The starting design was a 72-residue helical minibinder, modelled against a putative transcriptional regulator from Staphylococcaceae. All structures and binding outcomes here were computed, and none was measured in an experiment.

Target sequence: MLENDYAKLLIKKRRSLNMTQSEVAIKVGISRTYYTDIENGRSFPSGRTMLKINEVLPIFFIINDANRDYKEA

Starting binder: MSEEEVVERVKRRLEEYVKEHPEKREKYEKLKKTIAEHVNDMFSIFKPKPNAEEQFEAIEEVIYELLKRRLQ

Here is the predicted structure of the unmutated complex.
């Protein structure tokens, strides 16, 4: 198991959207086994796969969006 | 590869894009200041191992694409 926060963020976001692992995998275009490995920290996805996952489960937001306000603080 | 190398690679790729799209230069100069912070956030989430070149390349690609989309 990889010690990283990405897997935890995926689980949290998927559950908040009431989606199964199979539903996410289908929308991303990868196998359920591969998605499950990523979500459990057993695999590290490519940049292309991360971008596709982010379209289905939005986790990454660029700082000049609403996610971070570093200049205003 | 190091986090600082990822920052430099993203800057280089975005500067190449801006050279072909000079109308984007002003927006890029503002965005340029945030690149190091975006890279740091990704490294905090993924915690790539120093010898995992593939993981560094994945992070670089994600940040480059997301920032390029902001310029478009």
């Amino acid at each position: 198991m990889l010690e990283n926060d990405y897997a935890k963020l995926l689980i949290k976001k998927r559950r908040s959207l009431n989606m199964t692992q199979s539903e996410v995998a289908i929308k991303v275009g990868i196998s359920r086994t591969y998605y499950t490995d990523i979500e459990n920290g057993r695999s590290f996805p490519s940049g292309r796969t991360m971008l596709k996952i982010n379209e289905v489960l939005p986790i990454f937001f660029i700082i000049n969006d609403a996610n971070r306000d570093y200049k205003e603080a | 590869m190091s986090e600082e190398e990822v920052v430099e690679r993203v800057k280089r790729r975005l500067e190449e894009y801006v050279k072909e799209h000079p109308e984007k230069r002003e927006k890029y100069e503002k965005l340029k200041k945030t690149i190091a912070e975006h890279v740091n956030d990704m490294f905090s989430i993924f915690k790539p191992k120093p010898n995992a070149e593939e993981q560094f390349e994945a992070i670089e690609e994600v940040i480059y694409e997301l920032l390029k989309r902001r310029l478009q």

The binder rested on the target through its second and third helices and the loop between them. M42 and I45 in helix 2 and F46 in the loop gathered around target F60, with F46 also touching target Y6, F44 and M50. Next door, K47 formed a salt bridge with target D5. Along helix 3, Q55 lay against target F44 and A58 against target S46, while V62, E65 and L66 surrounded target L51. Each mutant of the binder was made from the best design so far and compared with it.

The first mutant, F46W, strengthened predicted binding. Tryptophan kept this loop position's contacts with target Y6, F44, M50 and F60 and added target P45, while binder P48 settled against target F44. The larger ring probably covered more of this hydrophobic patch, and the mutation was kept.

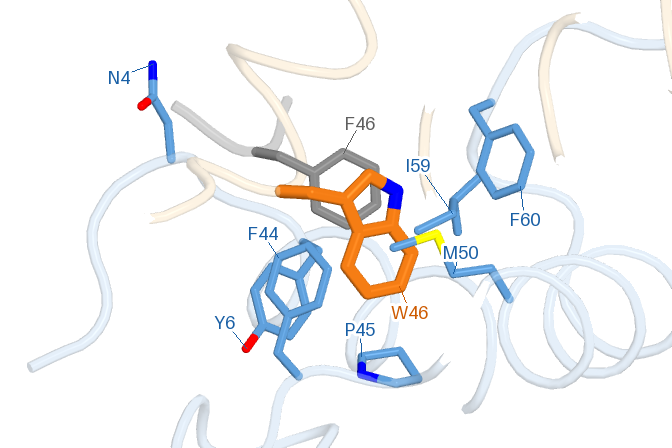
F46W near target Y6, F44, P45, M50 and F60, with the old side chain in gray, the new one in orange and target residues in blue. The close-ups each come from a single predicted structure, whose polar contacts are dashed; the text goes by what most predictions agree on, which may be fewer bonds.

H38N, in helix 2, brought a predicted gain and was also kept. Histidine had made no steady contact, whereas asparagine nestled against target I62 and I63 and hydrogen-bonded to the I63 backbone. Binder T34 gained a bond to that backbone too, and L31 reached target N64. The smaller side chain may have let the helix sit more snugly along this target loop.

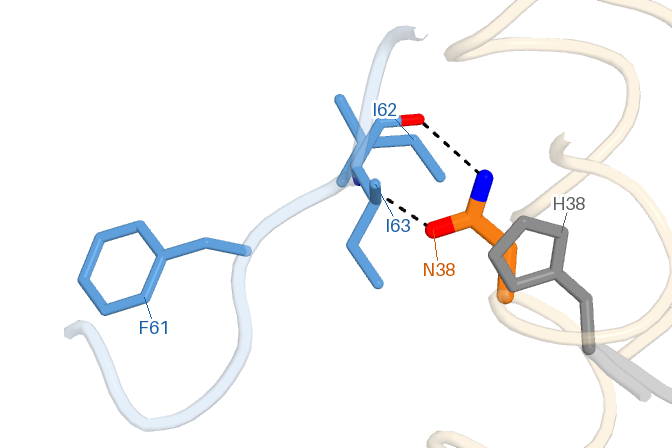
H38N beside target F61, I62 and I63.

M42I left predicted binding about the same and was not adopted. Methionine and isoleucine both touched target F60 from helix 2, so either hydrophobic shape seemed adequate. A few new contacts elsewhere brought no clear benefit.

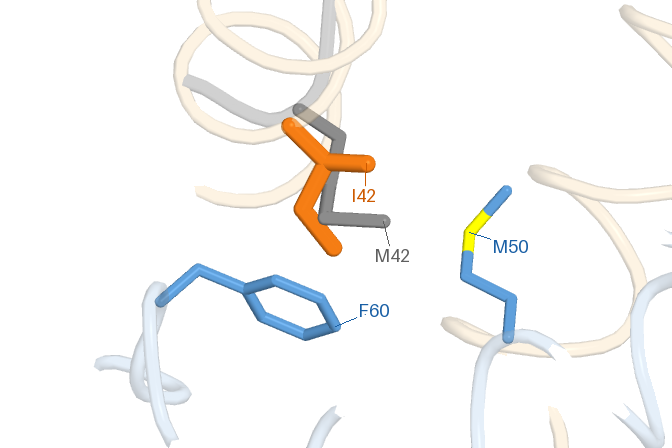
M42I with target M50 and F60.

Predicted binding was weaker for M42I/W46F/I63A. Position 42 slipped off target F60, position 46 lost target P45, and alanine at binder position 63 gave up a faint contact with target I62. Reduced hydrophobic packing was a plausible cause, though no single mutation could be blamed.

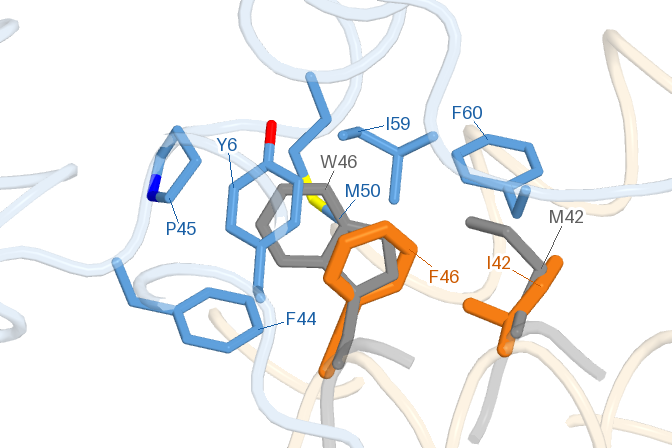
W46F and M42I among target Y6, F44, P45, M50 and F60.

T34S/M42F/W46F produced a large predicted loss. Serine kept the hydrogen bond to the target I63 backbone but, lacking threonine's methyl group, no longer packed against target I63, N64 and D65. Binder F42 added target I62, yet F46 lost target P45 and I45 lost a backbone hydrogen bond to target Y6. The three mutations' effects could not be separated.

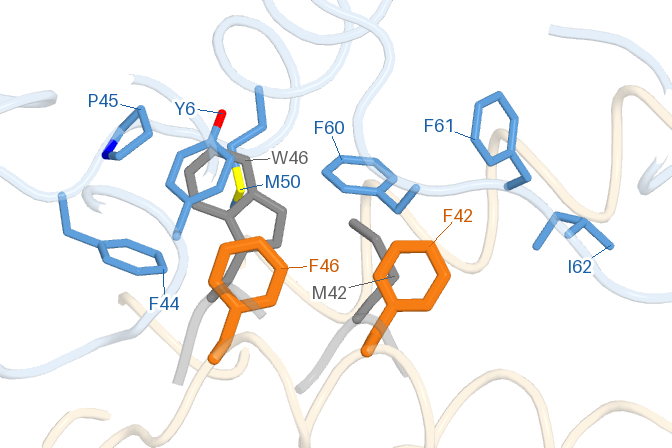
W46F and M42F near target Y6, F44, M50, F60 and I62.

With K47N, predicted binding became much weaker. The loop lysine had paired with target D5, while the shorter, neutral asparagine found no steady partner, and binder P48 came away from target F44. In this W46-containing loop, the salt bridge may have helped hold the neighbouring residues in place.

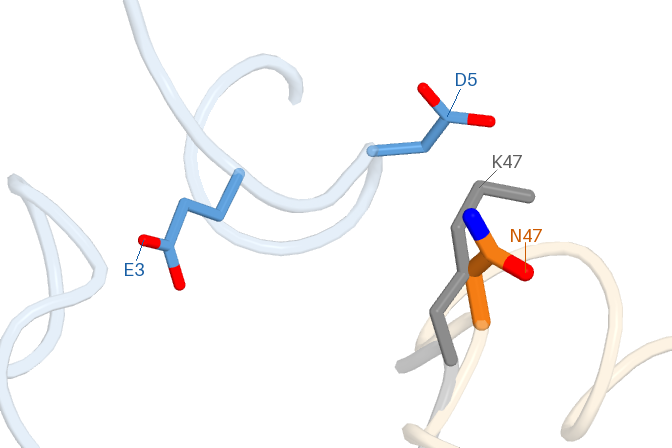
K47N beside target E3 and D5.

N38H/P48L/Q55Y gave a large predicted loss. It replaced the asparagine bonded to the target I63 backbone along with two residues that touched target F44. The binder could no longer be placed reliably on the target, so there were no new contacts to interpret.

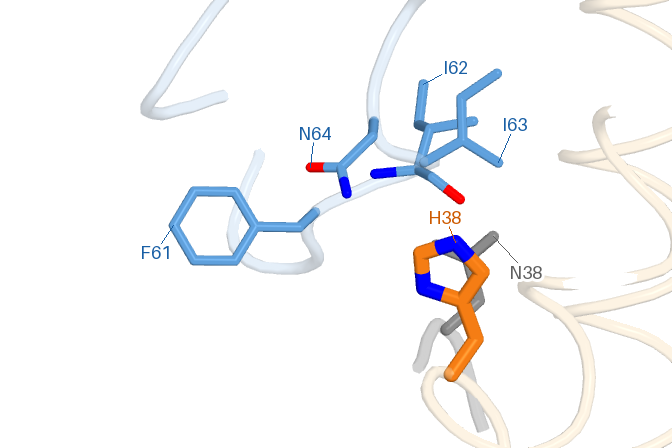
N38H with target F61, I62, I63 and N64.

N38E weakened predicted binding. Glutamate still touched target I62 and I63 and was modelled with a hydrogen bond to the I63 backbone, but binder T34 lost both its bond and its packing there. The longer, charged side chain may have disturbed its neighbour one helical turn away.

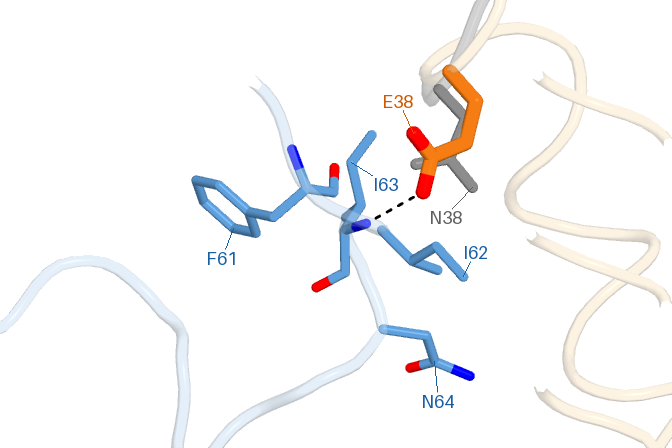
N38E alongside the target loop from F61 to N64.

In helix 3, Q55F led to a predicted loss. Phenylalanine met target F44 as glutamine had, and binder P50, A52 and E54 joined it. However, binder P48 left that ring, T34 left target N64, and the salt bridge from K47 to target D5 broke. Extra packing in one spot apparently came at the expense of the fit elsewhere.

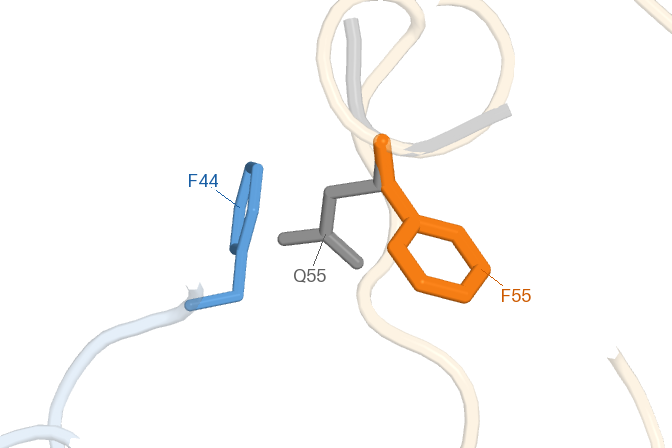
Q55F next to target F44.

D41A/Q55R/E65P was predicted to bind far more weakly. Position 41 remained at the margin of the interface, R55 lost target F44, and P65 still touched target L51. The binder shifted, and T34 let go of target I63. Proline could have distorted helix 3, since it cannot donate a backbone hydrogen bond, but it was not tested alone.

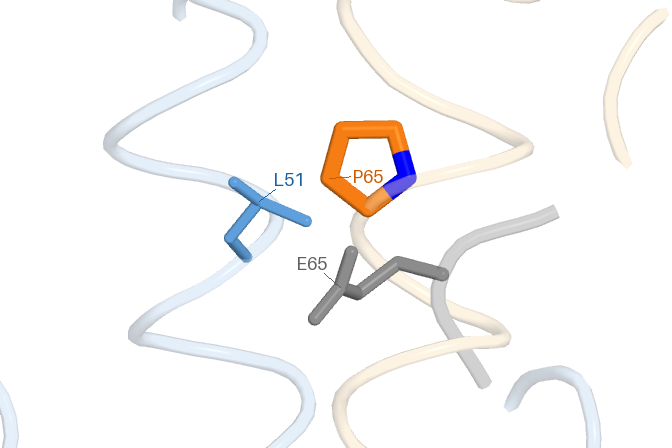
E65P next to target L51.

For L31G/I45V/Q55I, the result was a large predicted loss. Binder L31 had touched target N64, I45 had fitted against target Y6, L9 and F60, and Q55 had met target F44. Altering three separate footholds may have been too much, but no dependable model of the complex emerged to show which mattered.

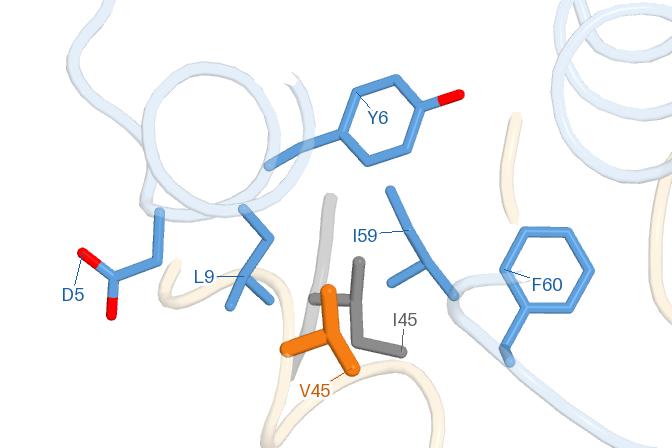
I45V among target D5, Y6, L9, I59 and F60.

W46F/K47N/A52S made predicted binding stronger. The contacts did not explain why: F46 lost target P45 and F60, N47 only grazed target D5, and position 52 had no steady contact before or after. K47N alone had caused a large predicted loss, so these loop positions seemed to depend on one another. All three mutations were carried forward alongside H38N, restoring the original phenylalanine at 46.

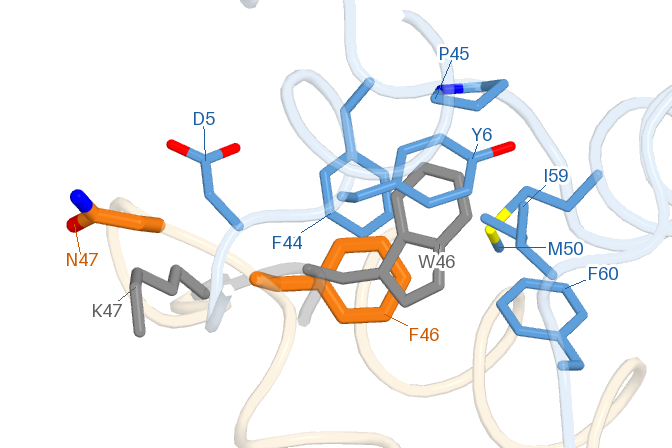
W46F and K47N near target D5, Y6, F44, M50 and F60.

On this new background, Q55I sharply weakened predicted binding. Isoleucine still touched target F44, but binder I59 lost that ring and A58 lost target S46. The backbone bond from I45 to target Y6 gave way to one from F46 to target D5. A side chain branched so near the backbone may have changed how helix 3 and the loop were seated.

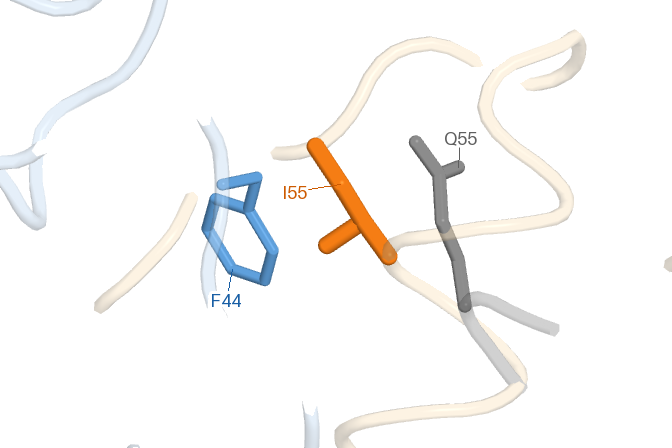
Q55I beside target F44.

R70K, near the end of helix 3, made little difference to predicted binding and was set aside. Lysine stayed against target I62 but lost arginine's contact with target K71 and its hydrogen bond to target N64, while binder K30 picked up target D65. Arginine's extra interactions appeared dispensable.

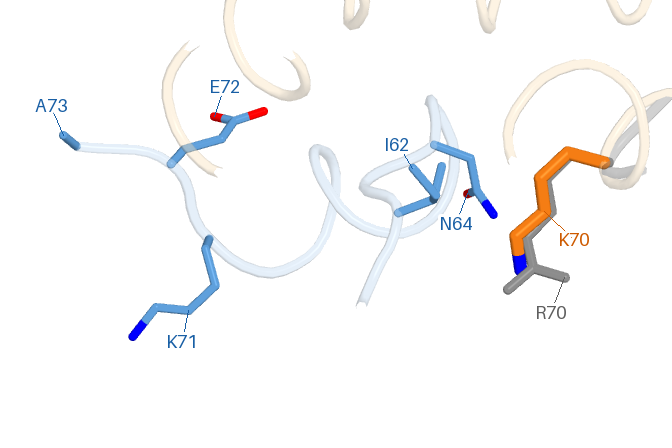
R70K with target I62, N64 and K71.

Predicted binding held steady with R69N, so the best design so far stood. The mutation removed a salt bridge from helix 3 to target E55 and put nothing in its place. That pair probably contributed little, as often happens when water can solvate both charges.

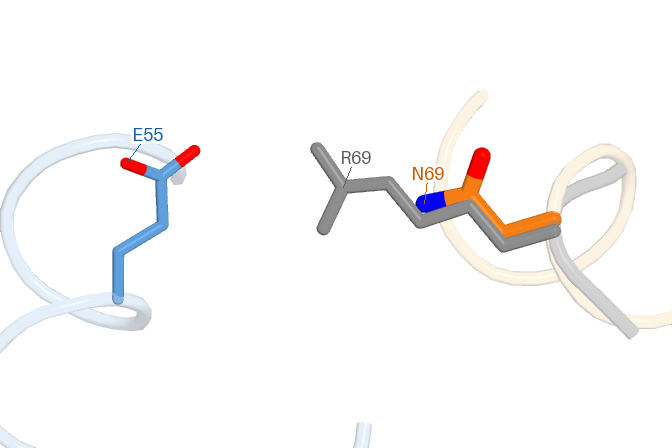
R69N opposite target E55.

R70Q was neutral for predicted binding and was not adopted on its own. Like lysine, glutamine retained only the packing against target I62, which suggested that position 70 did not need a positive charge.

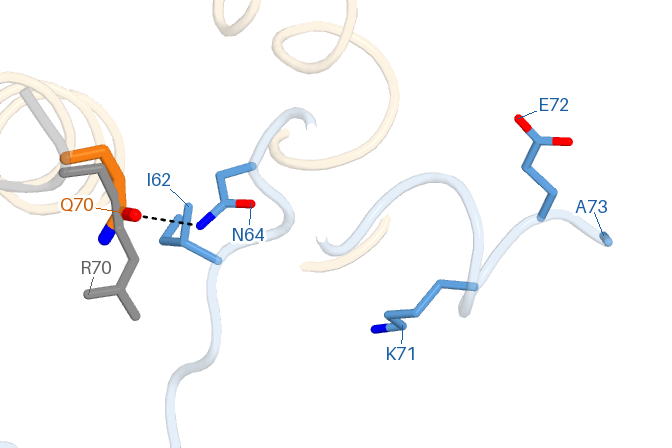
R70Q near target I62, N64 and K71.

D41N/M42I/R70Q delivered a predicted gain and was kept. N41 only brushed target I63, I42 stayed on target F60, and Q70 touched target I62 and N64, this time preserving the hydrogen bond to N64. Binder F46 also regained target F60. M42I and R70Q had each been neutral earlier, so removing the charge at 41 may have helped, but so may the combination, since D41N was never tried alone.

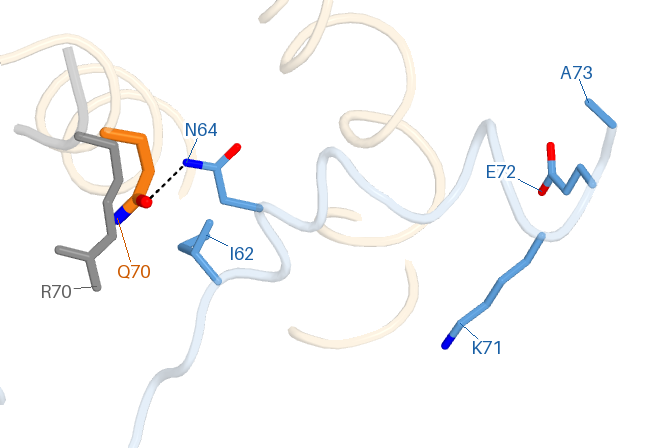
R70Q in the triple mutant, with target I62, N64 and K71.

N47P/Q55N/I59N resulted in much weaker predicted binding. N47 had only skimmed target E3, N4 and D5, while binder Q55 and I59 had both leaned on target F44. A stiffer loop and poorer cover for that ring were possible causes, but the mutant's placement was too uncertain to tell.

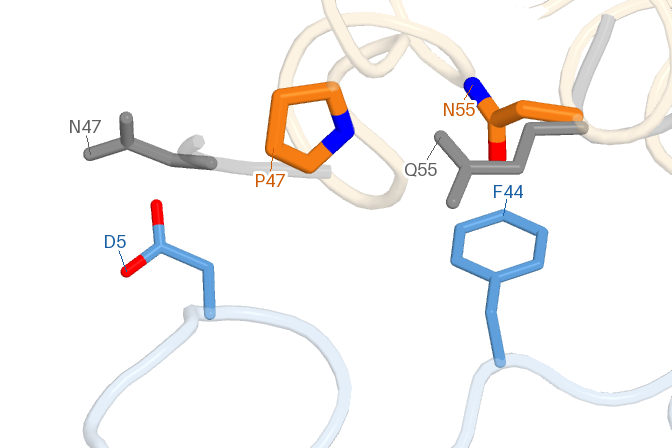
N47P and Q55N near target D5 and F44, with the mutant laid onto the earlier design's pose.

F46K caused a large predicted loss. Phenylalanine had sat among target Y6, F44, M50 and F60, whereas lysine abandoned all four and scarcely reached target D5. Helix 2 also lost contacts with target I63, N64 and R68. A charged amine is costly to bury, which likely made lysine a poor match for this hydrophobic patch.

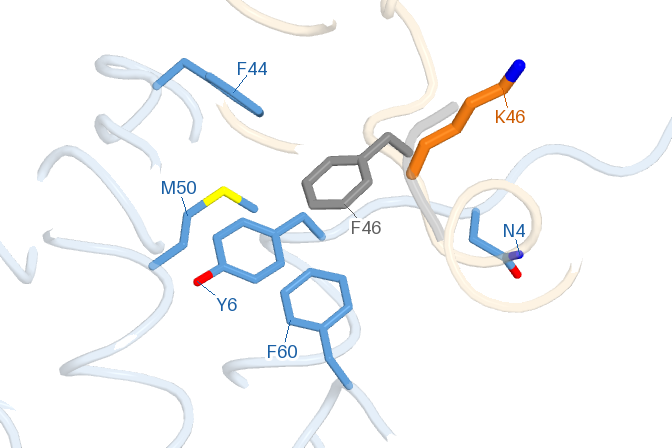
F46K with target Y6, F44, M50 and F60.

The best design overall came from the D41N/M42I/R70Q mutant and differed from the start by H38N/D41N/M42I/K47N/A52S/R70Q. Its predicted binding was far stronger than the starting design's, and its interface was modelled with confidence.

Final binder: MSEEEVVERVKRRLEEYVKEHPEKREKYEKLKKTIAENVNNIFSIFNPKPNSEEQFEAIEEVIYELLKRQLQ

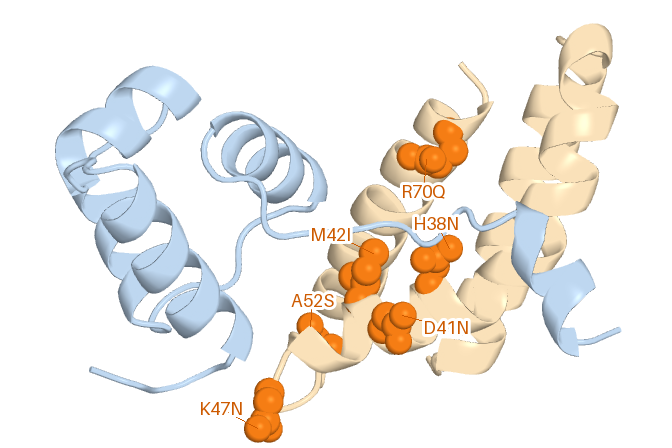
The final complex, with the target in pale blue, the binder in pale orange and side chains that differ from the start as orange spheres.

For this target, the predictions favored a hydrophobic centre with an aromatic residue at binder position 46, facing target Y6, F44, M50 and F60. Tryptophan or phenylalanine served, depending on the surrounding loop, as did methionine or isoleucine at 42. Binder I45, I59, V62 and L66 completed this surface, though none was mutated alone. Around it, the models preferred two neutral amides: asparagine at 38, which joined T34 in bonding to the target I63 backbone, and glutamine at 55, against target F44.

The predictions argued against lysine at 46, histidine or glutamate at 38, and phenylalanine or isoleucine at 55. They favored giving up the salt bridge at binder position 47 only together with other loop changes, whereas the charge at either 69 or 70 could go at little predicted cost.